# Mutations in a minibinder against an Actinomycetes minor capsid protein

The binder covers a patch of β-strands and adjoining loops on a minor capsid protein from Actinomycetes. This surface mixes aromatic and aliphatic side chains with neutral amides and charged groups.

Target sequence, possibly one domain of the protein: MTAPENPPSLSEEFAELLDELGVATYDPAGVGGNVFVLGLPADPDLAVRVATYAGVESDSKHGYDEPNVQVWVRGPRGNPVAAERLAQRVYLACHGLRPRTLPGGTPVLSCIGNQAGPIYVGPDEHGRHELSVNFRVELRRRGLRNRT

Starting binder, 93 residues: HDDDDDDRREAARIKRQFVQLVNDFQARYRANRRRRRRRRRRRDADADADADADARQLAQVQQLAQNLRDAGGDPSFARRQLRQLQNIIRRHR

Predicted starting complex, target first:
């Protein structure tokens, strides 16, 4: 019996990429680390959330998958600079990535920030400062190699 | 009580979704701007009017983003800002 046919999501691969690049620590079990997929837990204060969402279809003429990846950064109440520094490290590590294969095997052709850096999105209800880093990611889909 | 935590989580989800939609809007705005530059070389009056309308929509989106940044986590207010953003994006005319 082969391995399950449920490959990791792009959010999971990108979270692991942040770990591989030395930006944050991803534990897929959700127990340790400070990078999380789809949710953002109450602790730790300094934390990162990765989610994907579909891109605008205005440039789909080439048939590439171009999803967006949102990297949401939260930091401690008394130290907004920690959140800003972590968000900036995410941006600098991922913006302009050379073509590579993500940890789950997905080929990435490009990763380009949609803004010229992190955007500050205000504090949460506990006064913890939040920033968002958004990337447009070009993927190469395996479907072109699967005939009929 | 625990309802307050659920409201905070919901407001946080709405805020993150709002920022996703702003990002999508900005990508559309940039693509449309490239097409309008080609049209300006051929027909000045219509392309200029379309560019002015798009710039006003971008300013509205930026104001909604500022309102949400200032609001402090009320999910009802956040939903209202999200709906206004969705209405701006849906308008074709």
């Amino acid at each position: 019996m082969t391995a399950p046919e449920n490959p990791p999501s792009l959010s999971e691969e990108f979270a692991e990429l942040l770990d591989e690049l030395g930006v944050a620590t991803y534990d897929p079990a959700g127990v340790g680390g400070n990078v999380f997929v789809l949710g953002l837990p109450a602790d730790p204060d300094l934390a990162v959330r990765v989610a994907t969402y579909a891109g605008v279809e205005s440039d789909s003429k080439h048939g590439y998958d171009e999803p967006n990846v949102q990297v949401w950064v939260r930091g401690p109440r008394g130290n907004p600079v920690a959140a800003e520094r972590l968000a900036q490290r995410v941006y600098l590590a991922c913006h302009g990535l050379r073509p590579r294969t993500l940890p789950g095997g997905t080929p990435v052709l490009s990763c380009i920030g949609n803004q010229a850096g992190p955007i500050y999105v205000g504090p949460d209800e506990h006064g913890r400062h939040e920033l968002s880093v958004n990337f447009r990611v070009e993927l190469r889909r395996r479907g072109l190699r699967n005939r009929t | 009580h625990d309802d307050d935590d659920d409201d905070r989580r919901e407001a946080a989800r709405i805020k993150r979704q709002f920022v996703q939609l702003v990002n999508d809007f900005q990508a559309r705005y940039r693509a449309n701007r490239r097409r309008r530059r080609r049209r300006r070389r051929r027909r000045d009056a219509d392309a200029d009017a379309d560019a002015d309308a798009d710039a006003r929509q971008l300013a509205q989106v930026q104001q909604l983003a500022q309102n949400l940044r200032d609001a402090g986590g009320d999910p009802s207010f956040a939903r209202r800002q999200l709906r206004q953003l969705q209405n701006i994006i849906r308008r074709h005319r």

The first helix of the binder makes most of the starting contacts. All structures and outcomes here are computed predictions, not laboratory measurements. Each trial mutates the parent sequence, meaning the best design so far, and is compared with it.

## Trial 1: N23L

Binder Asn23 hydrogen-bonds to target Tyr53, Asn114 and Gln115 and rests against Asn134. N23L is predicted to be unfavorable for binding, and the parent sequence stays. The variant cannot be placed reliably on the target. Leucine is close to asparagine in size but has no side-chain donor or acceptor, so it probably leaves this polar patch unsatisfied.

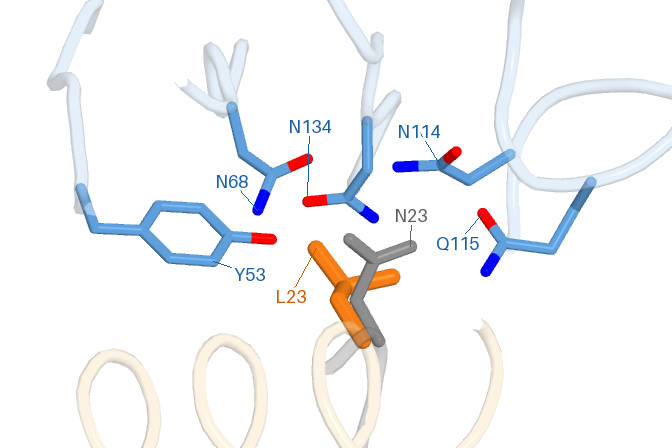
N23L laid onto the parent pose, with the old side chain gray, the new one orange, and target Tyr53, Asn114, Gln115 and Asn134 blue. The close-ups each come from a single predicted structure, whose polar contacts are dashed; a bond that most other predictions lack is treated as absent in the text.

## Trial 2: R16A and R28E

Binder Arg16 lies against target Trp72 and the like-charged Arg49, with a backbone hydrogen bond to Gln70. Binder Arg28 touches target Val56. The pair probably impairs binding and is dropped. No dependable pose emerges. Alanine may give up useful packing on the tryptophan, though the charge reversal at position 28 could also contribute.

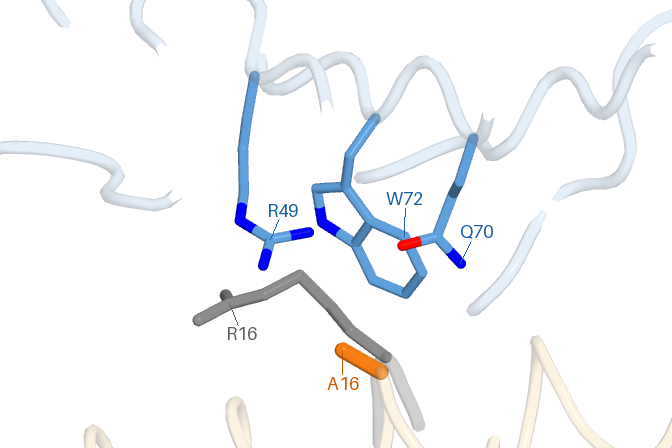
R16A laid onto the parent pose beside target Arg49, Gln70 and Trp72.

## Trial 3: Q20Y and N23P

Binder Gln20 touches target Tyr53 and hydrogen-bonds to Gln70, while binder Asn23 bonds to target Tyr53, Asn114 and Gln115. The variant's predicted affinity comes out behind that of the parent sequence, which stays. Its placement is uncertain. Both amides are gone, and proline is likely to distort the helix as well.

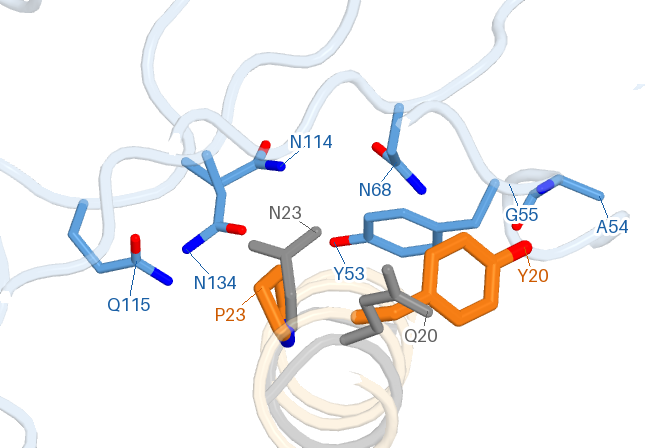
Q20Y and N23P laid onto the parent pose near target Tyr53, Asn68, Asn114 and Gln115.

## Trial 4: A65L

Ala65, in the binder's second helix, has no lasting contact with the target. The prediction for A65L is improved binding, and the mutation enters the parent sequence. Leu65 just reaches target Ile119 and Val121, while binder Asp24 loses its hydrogen bond to target Asn68. The longer side chain plausibly helps by covering some of this nonpolar surface.

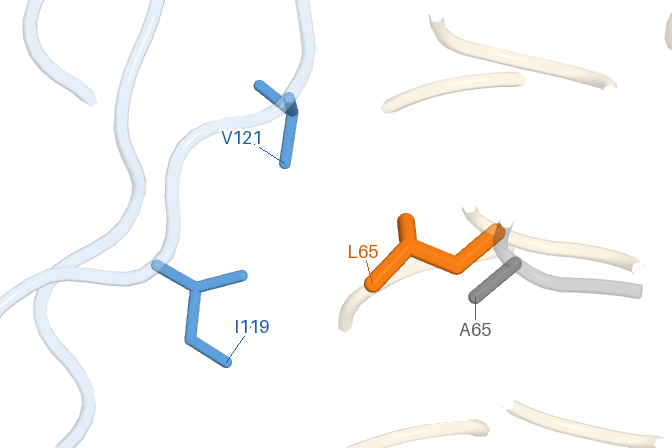
A65L with target Ile119 and Val121.

## Trial 5: I14L and D24Y

In the binder's first helix, Ile14 makes no persistent target contact and Asp24 sits against target Val56. For this pair, the computed binding verdict is favorable, and both mutations are carried forward. Leu14 stays out of the interface and Tyr24 meets the same valine, so the contacts alone do not explain the gain. An aromatic ring may suit that nonpolar neighbor better than a carboxylate, but neither mutation is tested alone.

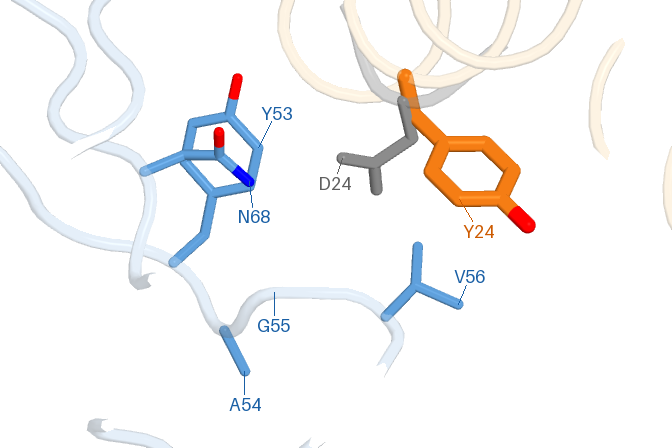
D24Y with target Tyr53, Val56 and Asn68.

## Trial 6: K15R and Q26Y

Binder Lys15 lies against target Trp72 and Val121, hydrogen-bonds to the backbone of Val121, Gly122 and Pro123, and forms a salt bridge with Glu130. Binder Gln26 hydrogen-bonds to target Gln115. Together the mutations are predicted to favor binding, and both are kept.

The pose shifts. Arg15 rests on target Val121, and Tyr26 covers target Asn114 and Gln115. Binder Arg16 takes over the salt bridge to target Glu130, leaving Arg49 and giving up its backbone bond to Gln70. Binder Ala12 now meets target Asp124, and binder Gln20 meets target Trp72. The gain may come from this rearrangement, which gives Arg16 an opposite charge as a neighbor in place of a like one.

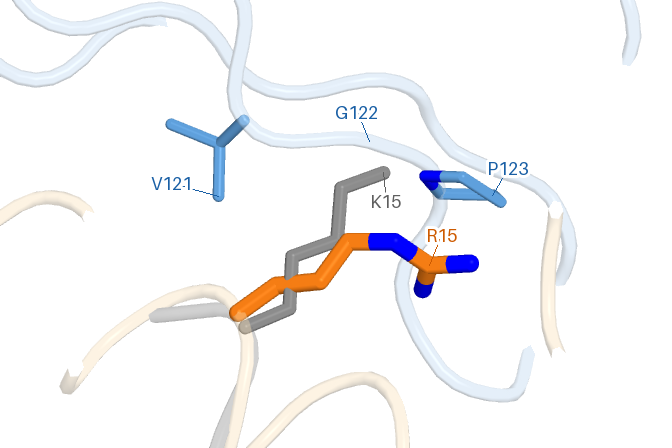
K15R near target Val121, Gly122 and Pro123, with the old binder laid onto the new pose.

## Trial 7: R15K and Q20V

Binder Arg15 touches target Val121, and binder Gln20 hydrogen-bonds to target Gln70 while lying against Trp72. This pair probably impairs binding severely and is discarded.

The pose shifts again. Lys15 recovers its earlier contacts, including target Glu130, while binder Arg16 loses that salt bridge and returns toward target Arg49. Val20 touches target Tyr53 and cannot bond to Gln70. Either the reversed charge pairing or the missing amide could account for the loss.

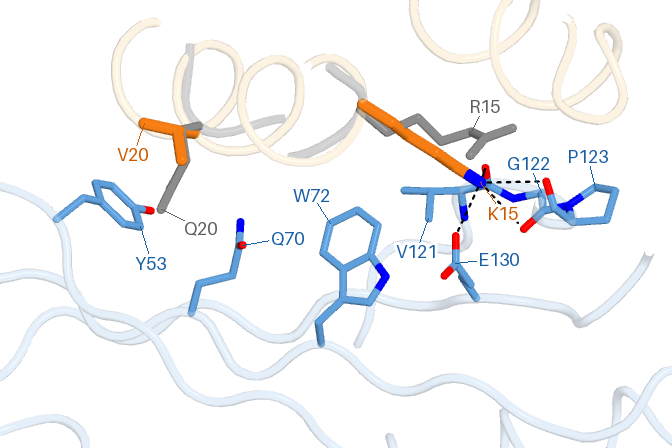
R15K and Q20V near target Tyr53, Gln70, Trp72, Val121 and Glu130, with the old binder laid onto the new pose.

## Trial 8: Y26L and R30N

Binder Tyr26 covers target Asn114 and Gln115, and binder Arg30 also touches that asparagine. Modelled affinity comes out about even with the parent sequence, which is retained. Leu26 still meets target Gln115, and Asn30 hydrogen-bonds to the backbone of target Asn114. Binder Ala31 gains contact with target Val56, but binder Asn23 loses its bond to target Gln115. These gains and losses may cancel.

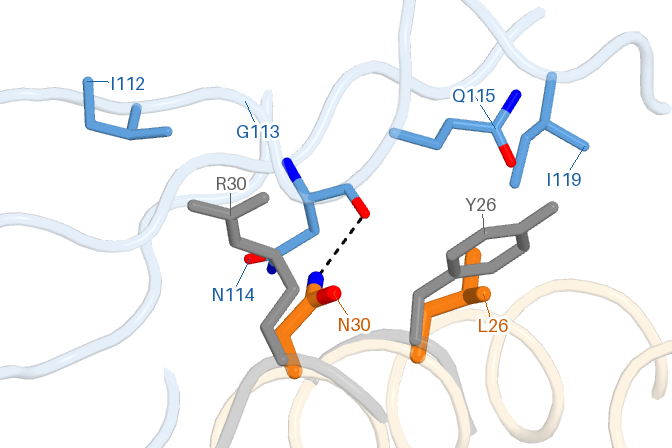
Y26L and R30N with target Gly113, Asn114 and Gln115.

## Trial 9: V22I and A27N

Binder Val22 grazes target Gln115 and Ile119, and binder Ala27 sits against target Val56. The prediction is greatly impaired binding, so neither mutation is kept.

Ile22 makes the same light contacts, and Asn27 hydrogen-bonds to target Asn68. However, binder Gln20 leaves target Trp72, and binder Asn23 loses a bond to target Ser132. Binder Arg30 moves from target Asn114 to Ile112, close to the like-charged Arg136. The larger side chains seem to unsettle their neighbors at a cost the new bond cannot repay.

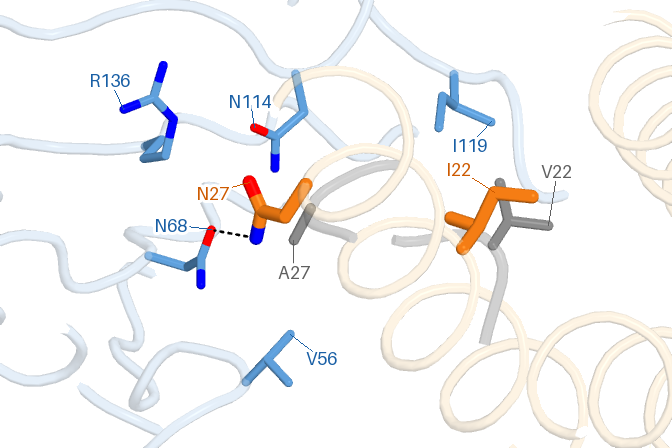
V22I and A27N with target Val56, Asn68, Ile119 and Arg136.

## Trial 10: N87D

Asn87, in the binder's third helix, has no stable target contact. For N87D, the computed verdict is neutral, and the parent sequence is unchanged. Asp87 also lies outside the interface, which probably explains why the added charge matters little.

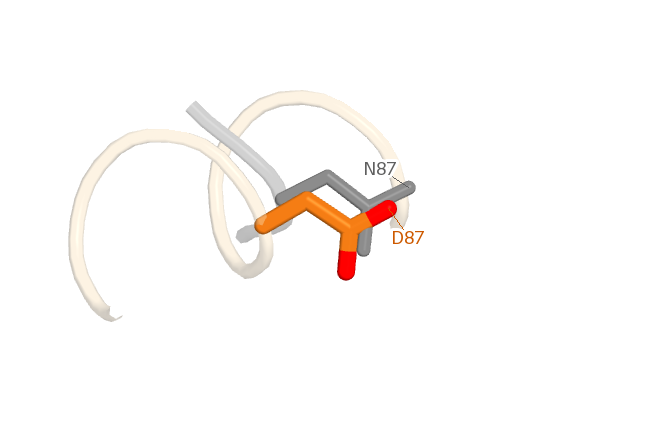
N87D, with no target residue close enough to draw.

## Trial 11: Q20L and Y24K

Binder Gln20 bonds to target Gln70 and touches Trp72, while binder Tyr24 rests on target Val56. The pair is predicted to be strongly unfavorable for binding and is dropped. The variant has no trustworthy pose. Leucine cannot replace the glutamine's hydrogen bond, and lysine puts a charge beside a nonpolar residue, so either could be responsible.

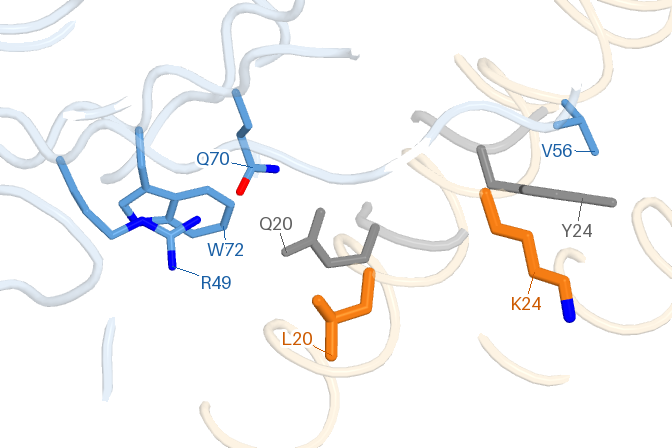
Q20L and Y24K with target Arg49, Val56, Gln70 and Trp72.

## Trial 12: L65F

Binder Leu65 lies against target Ile119. L65F is expected to weaken binding greatly, so leucine stays. Phe65 still meets that isoleucine, but binder Gln20 loses target Trp72 and binder Arg30 approaches the positive charge of target Arg136. Since leucine outperforms both alanine and phenylalanine, the site appears to suit an intermediate size, with the rigid ring perhaps disturbing how the first helix sits.

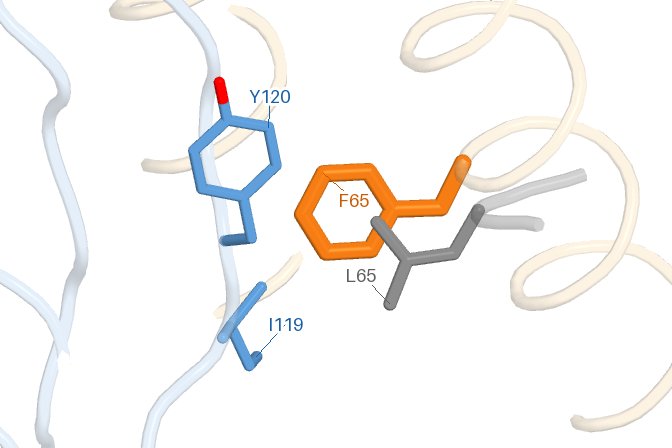
L65F with target Ile119 and Tyr120.

## Trial 13: A27V, R30N and R69K

Binder Ala27, Arg30 and Arg69 touch target Val56, Asn114 and Tyr120, respectively. The variant's predicted affinity comes out ahead, and it becomes the parent sequence.

Val27 now meets target Tyr53, Asn30 hydrogen-bonds to the backbone of target Asn114, and Lys69, in the second helix, stays on target Tyr120. Valine may supply nonpolar packing that asparagine did not in trial 9, and Asn30 removes a positive charge that can stray toward target Arg136. No single mutation can be credited, and R30N was also part of the neutral pair in trial 8.

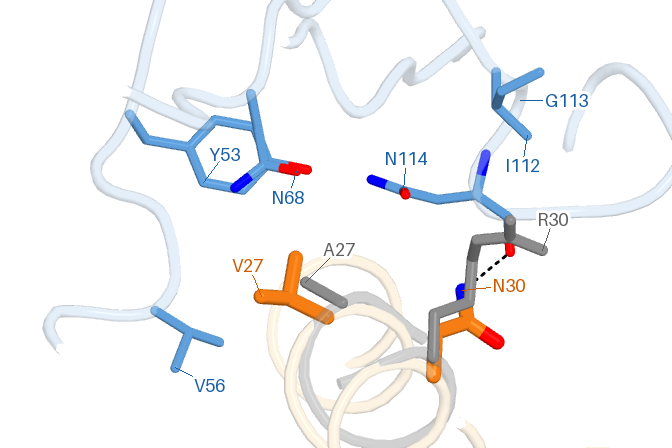
A27V and R30N with target Tyr53, Val56 and Asn114.

## Trial 14: R16E and A31S

Binder Arg16 lies on target Trp72 and pairs with Glu130, while binder Ala31 touches target Val56. The computed result is greatly impaired binding, and the parent sequence stands. The variant finds no reliable placement. Glu16 would turn a salt bridge into repulsion, which is the likelier cause, though a polar serine beside the valine may add to it.

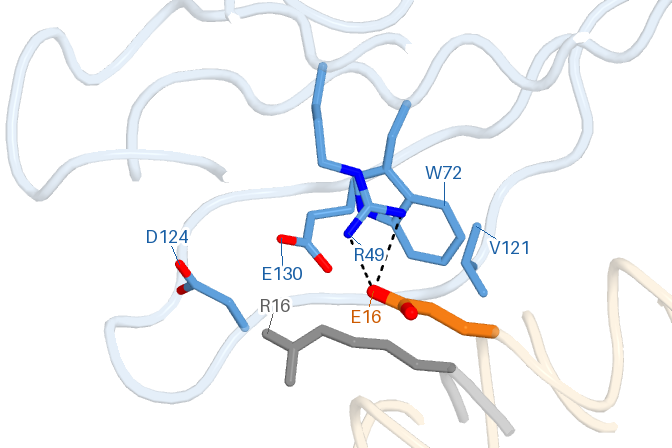
R16E with target Arg49, Trp72, Asp124 and Glu130.

## Trial 15: R40A and G73N

Neither Arg40, in the binder's first helix, nor Gly73, in a binder loop, holds a contact with the target. For this pair the predicted verdict is neutral, and it is not adopted. Both new residues remain outside the interface. Binder Arg15 moves a hydrogen bond from the backbone of target Val121 to that of Pro123, apparently an even exchange.

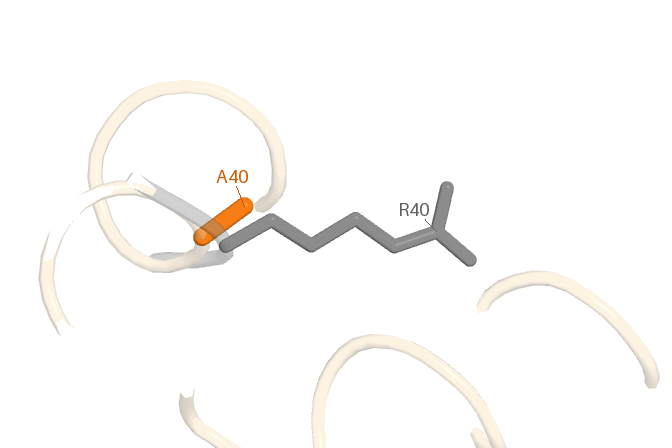
R40A, with no target residue near enough to show.

## Trial 16: R28H and A53R

Binder Arg28 has no steady target contact in the current parent sequence, nor does Ala53 in the binder's second helix. The mutations are modelled as neutral for binding and are not kept. His28 reaches target Val56, while binder Arg53 finds no partner. The extra contact may add little because the binder already touches that valine.

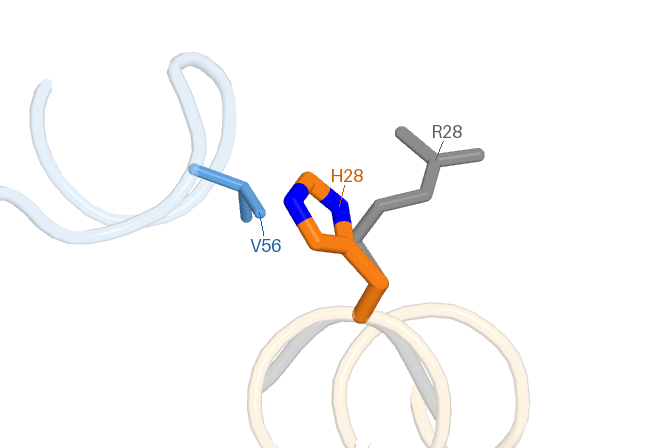
R28H with target Val56.

## Trial 17: D3Q and R28H

Asp3, in a loop near the binder's N-terminus, lacks a lasting target contact, as does binder Arg28. The pair probably makes no real difference to binding, and the parent sequence stays. Neither new residue engages the target, which suggests that the His28 contact in trial 16 is marginal.

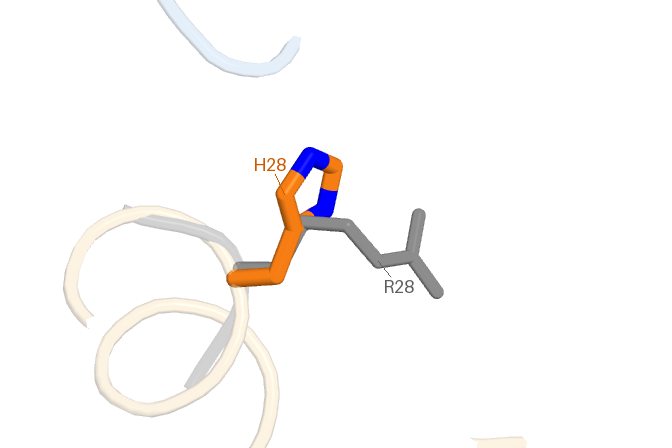
R28H, with no target residue within drawing distance.

## Trial 18: R33K and L58K

Binder Arg33 and Leu58, in the first and second helices, make no consistent contact with the target. Predicted affinity comes out about level with the parent sequence, which is retained. Neither lysine gains a target partner, the likely reason that so little changes.

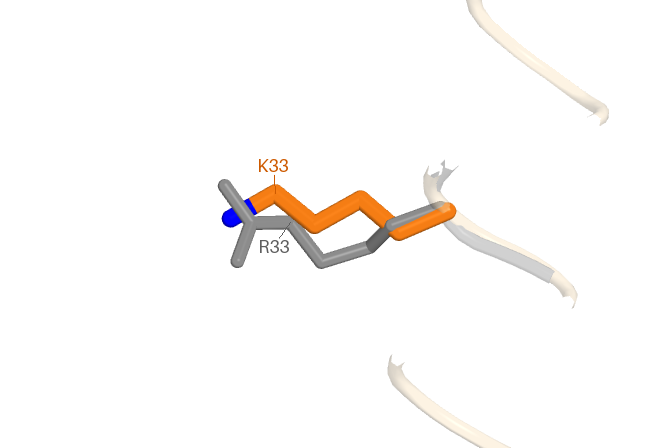
R33K, with no target residue close enough to appear.

## The resulting design

The best design is the one from trial 13, carrying I14L, K15R, D24Y, Q26Y, A27V, R30N, A65L and R69K. It is predicted to bind far better than the starting design, and its interface is modelled with confidence.

Final sequence: HDDDDDDRREAARLRRQFVQLVNYFYVRYNANRRRRRRRRRRRDADADADADADARQLAQVQQLLQNLKDAGGDPSFARRQLRQLQNIIRRHR

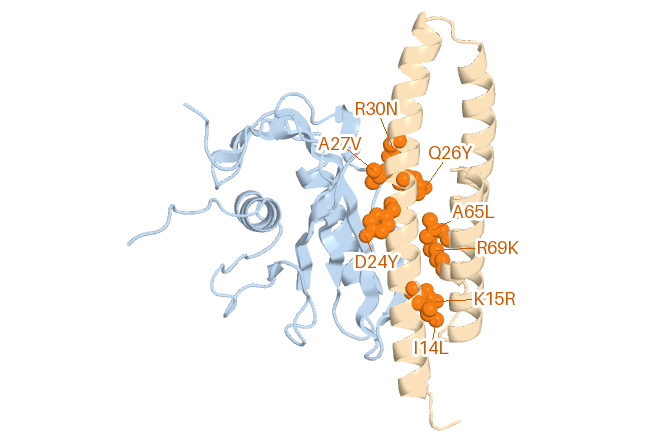
The whole final complex, with the target pale blue, the binder pale orange, and side chains that differ from the start as orange spheres.

## What this target wants from a binder

The predictions favor a helix with neutral amides at the center of its binding face. Binder Gln20 bonds to target Gln70, and binder Asn23 to target Gln115, Ser132 and Asn134. Every variant replacing either fares worse, although only Asn23 is tested alone.

Toward the binder's N-terminus, they favor positive side chains facing the target's acidic residues. Binder Arg16 pairs with target Glu130 and covers Trp72, in a pose that has arginine at binder position 15, against target Val121. Binder Arg8 and Arg9 meet target Glu125, though neither is varied.

Moderate nonpolar side chains suit the hydrophobic spots: binder Leu65 on target Ile119, binder Val27 on target Tyr53, and the untested binder Val19 on target Trp72, Ile119 and Val121. Binder Tyr24, Tyr26 and Asn30, like Arg15 and Val27, have support only as parts of favorable combinations.

The predictions argue against leucine at binder position 23 and phenylalanine at 65. With less certainty, because the mutations come in pairs, they also disfavor alanine or glutamate at 16, loss of the amide at 20, proline at 23, lysine at 24 and asparagine at 27. Trials confined to positions outside the interface leave predicted binding about the same.